Student: The target is large ribosomal subunit protein uL16 from Nitratidesulfovibrio vulgaris.

Target sequence: MLSPRKVKFRKWQKGRNKGVATRGATVAFGDIGLKAIEHGKLTSQQIEAARIAMMRHIKRGGKVWIRIFPDRPVTAKPLETRQGSGKGSPVGWCAPVKPGRVLYEIKGVSLELAKEALTRAAHKLPVKTVIVVREGV

Starting minibinder: MSLEAQIDEVFAQMMQVEAEFQREAKALGGKDKKAIEELFREKSKIYEALYRKYKRLFELLSEEMEREAQ

Computed backbone of the complex, before any changes:
């Protein structure tokens, strides 16, 4: 049962309100995850392609969590308007990432299968990544 | 519907909005910047509402897991 211990003395009101386990730098929902180790931008197409690659490899029985989201609009200029003044047209959304950001998490399959699935996802992404295991075993 | 199922549904809806933008923008061609900007503005309203819901669902799931771990 839920308890009123949330009123314990702390300057706590901020991180917990936003889900303290979702800082984006640790595996929070699954057992194993894929973490970026360099800066970059992921397009929505890349994010979806990686998701599909993982799901195809797992086939069934597992759960995939997408921890990175393409929330930033992207514009592009036509070829003939080269650099200079003038605005590009919208072309979609991307997700800026920094080193340490968890991108995907997997639960409900063997560690070996999950590592293989995450490796396939990494091949779809434009940034280097590492596989990380949920802290606390 | 579970929070996990709602998260999956919202993600699918966002990908659908993005795909609709790409398809409709392609049909307009590249020369009518005003039309593309208006299309993007309309799709963005829906996309951003879905994104706020997506973030909120993850926060709720995190809180639920934290309560269950107590």
């Amino acid at each position: 049962m839920l308890s009123p211990r949330k009123v314990k003395f702390r300057k706590w009101q901020k991180g917990r309100n936003k889900g303290v386990a979702t800082r984006g730098a640790t595996v929070a929902f699954g057992d194993i995850g894929l973490k970026a180790i360099e800066h970059g931008k992921l397009t929505s197409q890349q994010i979806e392609a990686a998701r599909i690659a993982m799901m195809r490899h797992i086939k069934r029985g597992g759960k995939v969590w997408i921890r990175i989201f393409p929330d930033r609009p992207v514009t592009a200029k036509p070829l003939e308007t080269r650099q200079g003044s003038g605005k590009g047209s919208p072309v979609g959304w991307c997700a800026p990432v920094k080193p340490g950001r968890v991108l995907y998490e997997i639960k409900g399959v063997s560690l070996e299968l999950a590592k293989e699935a995450l490796t396939r996802a990494a091949h779809k992404l434009p940034v280097k990544t590492v596989i990380v295991v949920r802290e606390g075993v | 519907m579970s929070l996990e199922a709602q998260i999956d549904e919202v993600f699918a809806q966002m990908m659908q909005v993005e795909a609709e933008f790409q398809r409709e923008a392609k049909a307009l061609g590249g020369k009518d910047k005003k039309a593309i900007e208006e299309l993007f503005r309309e799709k963005s309203k829906i996309y951003e509402a879905l994104y706020r819901k997506y973030k909120r669902l993850f926060e709720l799931l995190s809180e639920e897991m934290e309560r269950e771990a107590q």

Tutor: All structures and outcomes here are computed predictions, untested by experiment.

Student: What does F58A do to the binder?

Tutor: It is predicted to bind far worse. F58, on the binder's second helix, rests against target F29, W65 and R67. Alanine holds none of these, the binder shifts, and contacts elsewhere disappear, suggesting that the ring helps seat the helix.

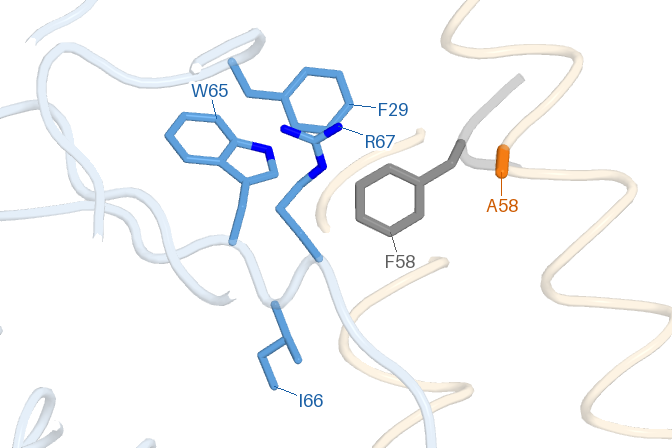
F58A beside target F29, W65 and R67, with the old side chain gray, the new one orange and target residues blue. These views use one predicted model apiece and draw its polar contacts as dashes; the text goes by what most predictions agree on, which may be fewer bonds.

Student: And E4S+E18F, on the first helix?

Tutor: That is a predicted gain and becomes the running best. S4 hydrogen-bonds to target W65, which E4 only grazes. F18 trades hydrogen bonds with target S44 and Q45 for packing against them and G92, retaining W93. Binder Q22 loses a hydrogen bond. Either substitution could be responsible for the gain.

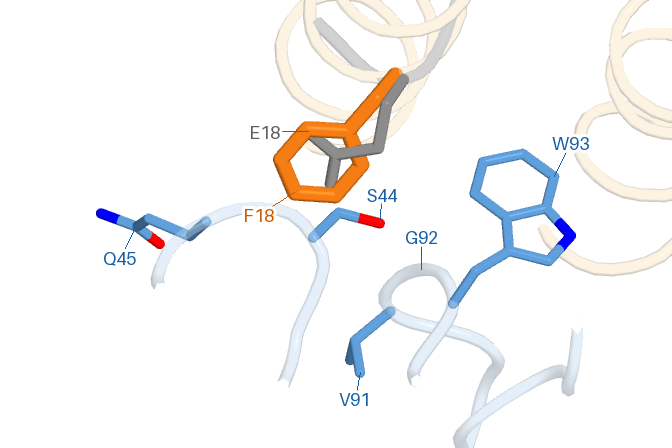
E18F beside target S44, Q45, G92 and W93.

Student: How does F21E fare?

Tutor: The calculation strongly disfavors it. F21, on the first helix, covers target P90 and V91, a nonpolar patch probably ill suited to a charge. The candidate cannot be placed reliably, so its new contacts are unknown.

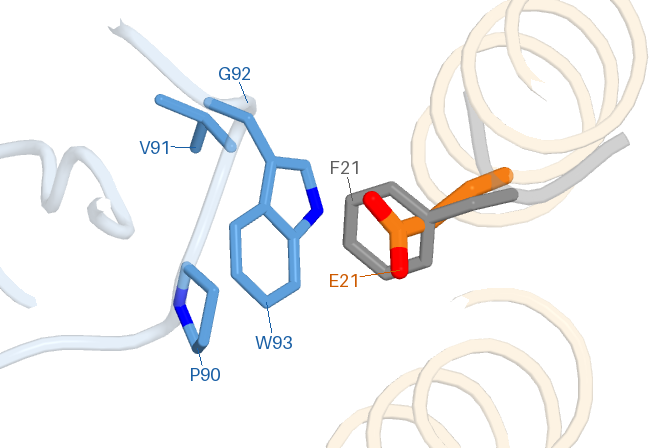
F21E beside target P90 and V91.

Student: What about Y51H+L61R?

Tutor: This is a much poorer predicted binder. On the second helix, Y51 touches target F69 and hydrogen-bonds to D71, while L61 lies against target F29 and W65. Arginine may suit that hydrophobic site badly, but the modelled placement is uncertain and neither substitution is isolated.

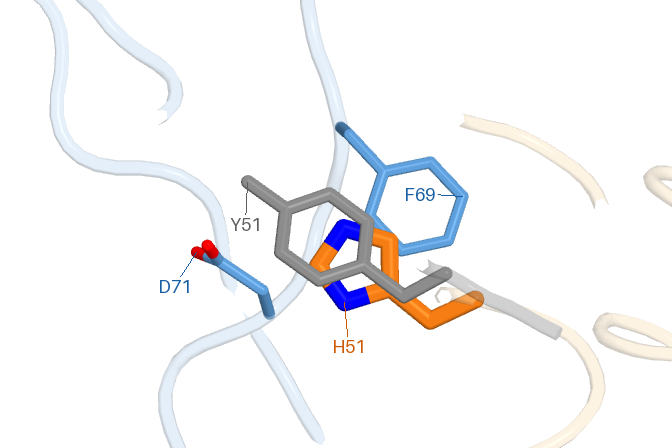
Y51H beside target F69 and D71.

Student: And D8N+F21L?

Tutor: A large predicted loss. D8 only brushes target V64, and N8 has no lasting partner. Leucine reaches target V91 and W93 but gives up P90, while binder K33 and E37 lose their hold on the same loop. That loop may need the larger ring, though D8N could contribute.

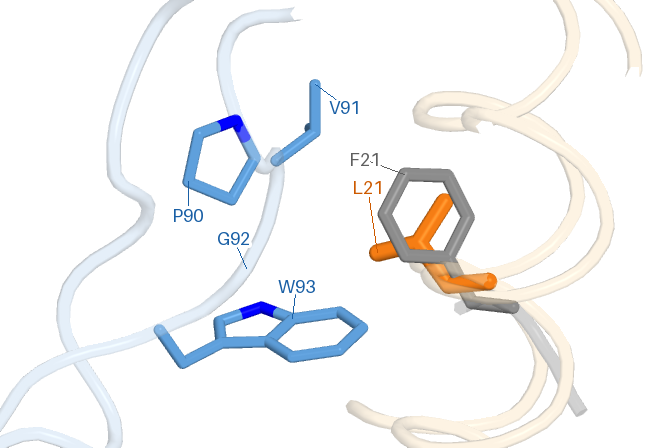
F21L beside target P90, V91 and W93.

Student: What happens with F58T?

Tutor: It is predicted to diminish binding sharply. Threonine keeps target F29 but loses W65, apparently too short to span both aromatic side chains.

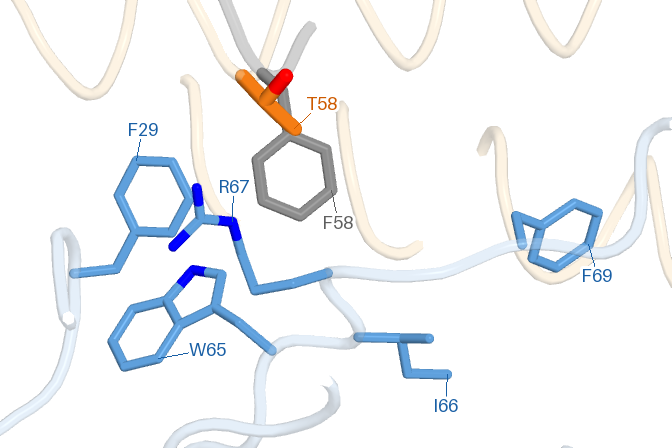
F58T beside target F29 and W65.

Student: And Q22G?

Tutor: The calculation disfavors it. In the running best, Q22 merely skims target Q45, and glycine makes no stable contact, so contacts explain little. Glycine's flexibility may destabilize the first helix.

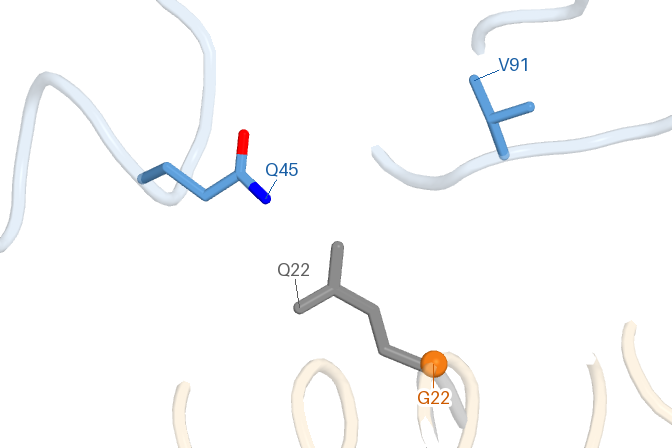
Q22G beside target Q45 and V91.

Student: What does F11W do?

Tutor: It is predicted to boost binding and joins E4S+E18F in the running best. This first-helix position keeps target I47 and I66, exchanges R51 for P70, and adds a hydrogen bond to E48. Tryptophan offers both a broad nonpolar face and an NH donor, which plausibly suits a hydrophobic site bordered by an acid.

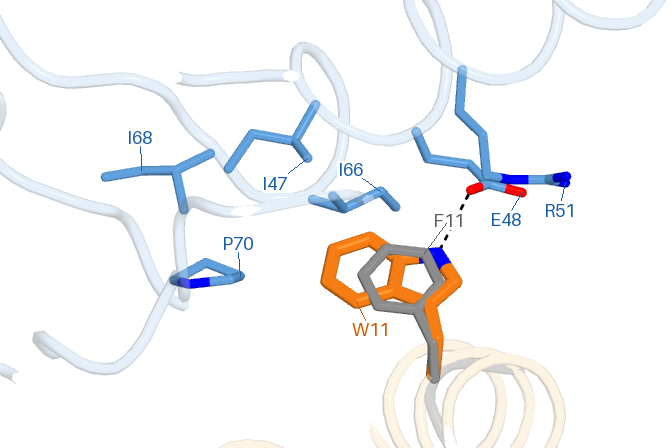
F11W beside target I47, E48, I66 and P70.

Student: How about I36L+F58M?

Tutor: This candidate is predicted to bind worse. L36, on the second helix, sits more firmly against target P90. However, M58 retains only target F29 and W65, dropping R67 and F69, and binder S4 loses its hydrogen bonds. A flexible chain may replace a flat ring imperfectly, though the two effects cannot be separated.

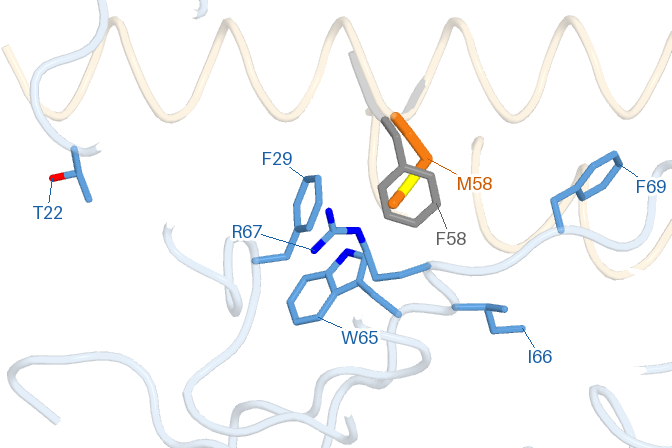
F58M beside target F29, W65, R67 and F69.

Student: And W11F+F40W?

Tutor: The predicted loss is large. Returning to F11 removes the hydrogen bond to target E48 and the contact with P70. On the second helix, W40 keeps target P73, P90 and W93 but loses G92. Undoing the earlier gain probably costs something, and the bulkier W40 may add to it.

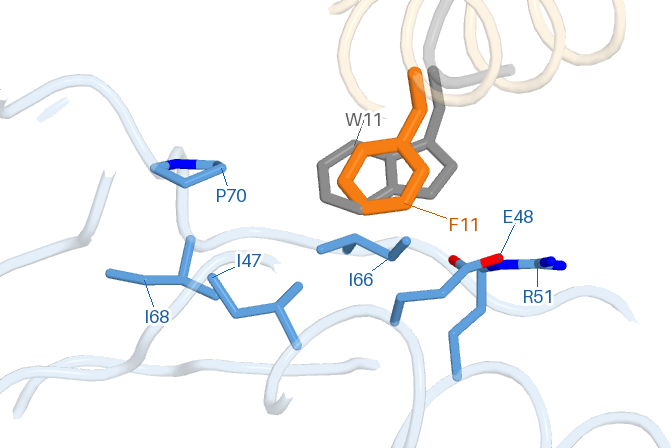
W11F beside target I47, E48, I66 and P70.

Student: What comes of Y51H+Y54W?

Tutor: The calculation favors it, and both substitutions enter the running best. W54 gives up tyrosine's hydrogen bond to the backbone of target I66 but spreads across R67, I68 and F69. H51 touches target F69 as well as D71, and binder W11 and M14 also gain F69. Broader coverage of this loop may explain the result. Histidine is evidently acceptable here, which casts suspicion on L61R in the earlier pair, although the surroundings differ.

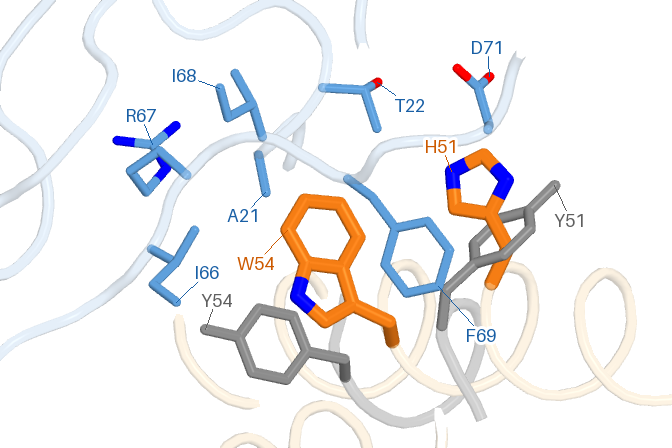
Y51H+Y54W beside target R67, I68, F69 and D71.

Student: And D8E+E63R?

Tutor: Predicted binding is essentially unchanged, so neither is kept. E8 loses the salt bridge that D8 now makes with target K63, and binder position 63 has no persistent contact either way. That salt bridge seems dispensable.

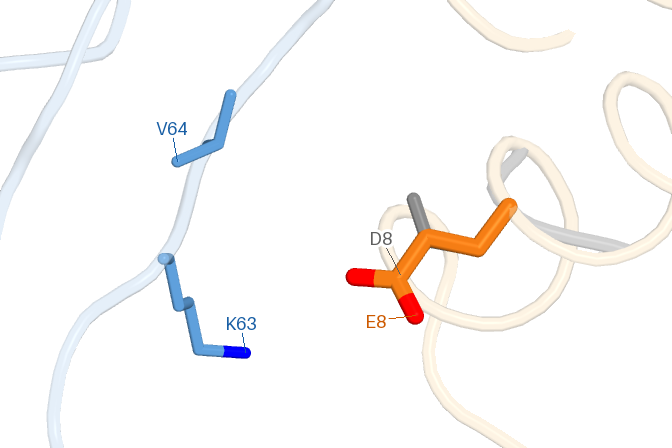
D8E beside target K63 and V64.

Student: What about M15F?

Tutor: The calculation is indifferent, and M15 stays. From the first helix, phenylalanine touches target S44 in addition to E48, but extra nonpolar surface against these polar residues appears to offer little.

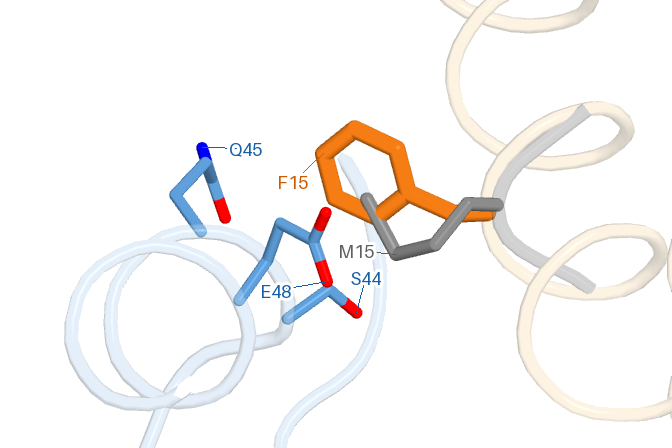
M15F beside target S44 and E48.

Student: How does H51S+F58W do?

Tutor: It is a far poorer predicted binder. Serine loses target F69 and scarcely reaches D71. W58 adds target F69 to its partners, and binder K55 forms a salt bridge with target D71, yet binder W11, Y47 and L61 each lose a packing contact. A gap at 51 or crowding at 58 could be responsible.

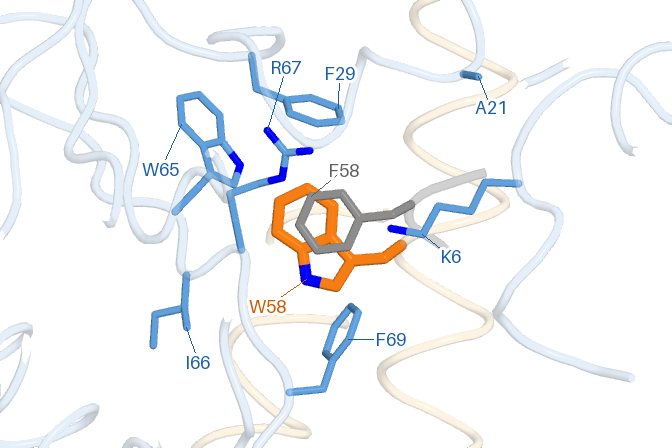
F58W beside target F29, W65, R67 and F69.

Student: And W11Y?

Tutor: It is predicted to bind about equally well, so W11 remains. Tyrosine exchanges target F69 and P70 for R51, but keeps I47, I66 and the hydrogen bond to E48. This supports the idea that the site prefers an aromatic ring carrying a donor.

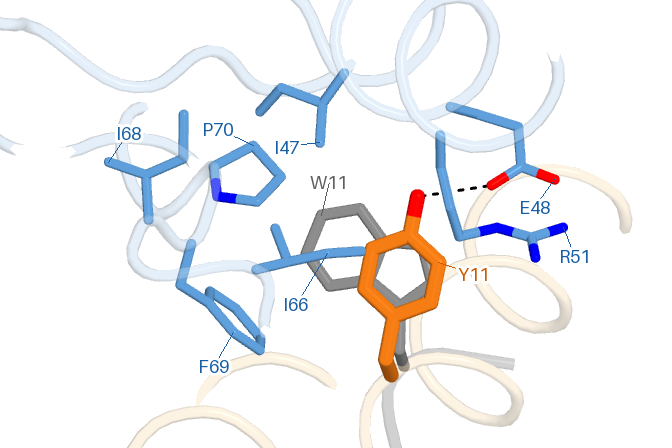
W11Y beside target I47, E48, R51 and I66.

Student: What does Y47N do?

Tutor: It is predicted to bind better and becomes the running best. On the second helix, asparagine keeps the hydrogen bond to the backbone of target P70 and the contact with W93. It sheds packing against target F69 and P70 and a hydrogen bond to target S44. Meanwhile, the binder's own F21, K43 and S44 gain contacts with target W93, so the smaller side chain may let its neighbors close around that ring.

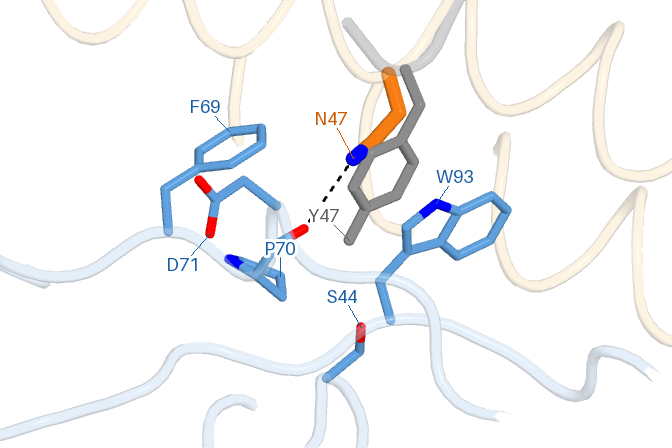
Y47N beside target S44, F69, P70 and W93.

Student: Which design comes out best overall?

Tutor: The one carrying E4S+F11W+E18F+Y47N+Y51H+Y54W. It is predicted to bind far better than the starting design, with a confidently modelled interface.

Final sequence: MSLSAQIDEVWAQMMQVFAEFQREAKALGGKDKKAIEELFREKSKINEALHRKWKRLFELLSEEMEREAQ

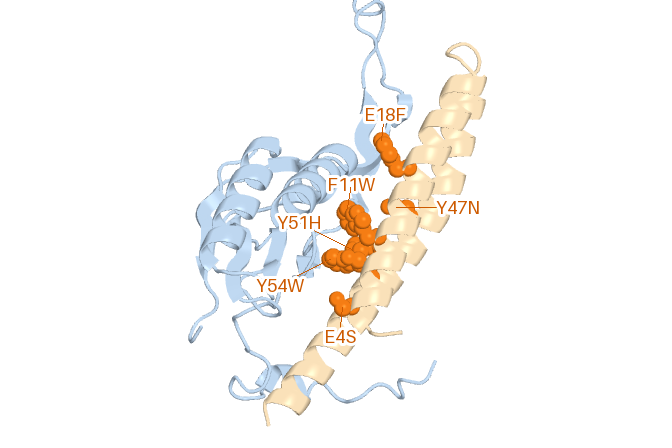
The final complex, with the target pale blue, the binder pale orange and side chains that differ from the start as orange spheres.

Student: So what does this target want from a binder?

Tutor: The predictions favor aromatic side chains spread over three neighboring patches. At target F29 and W65, they favor binder F58, flanked by nonpolar L61 and M65. Around target I47, E48 and the stretch from I66 to D71, they favor a ring with a hydrogen-bond donor at binder position 11, either tryptophan or tyrosine, along with the pair H51 and W54. From target P90 to W93, binder F18, F21 and F40 supply the packing, while position 47 does better with a compact asparagine that still bonds to the target backbone.

The calculations argue against small residues at binder position 58, glutamate at 21 and glycine at 22. Leucine at 21, tryptophan at 40, serine at 51, methionine or tryptophan at 58 and arginine at 61 are also suspect, though each appears only alongside a second substitution. Fit seems to matter more than size, since a larger side chain or an extra contact does not reliably improve predicted binding.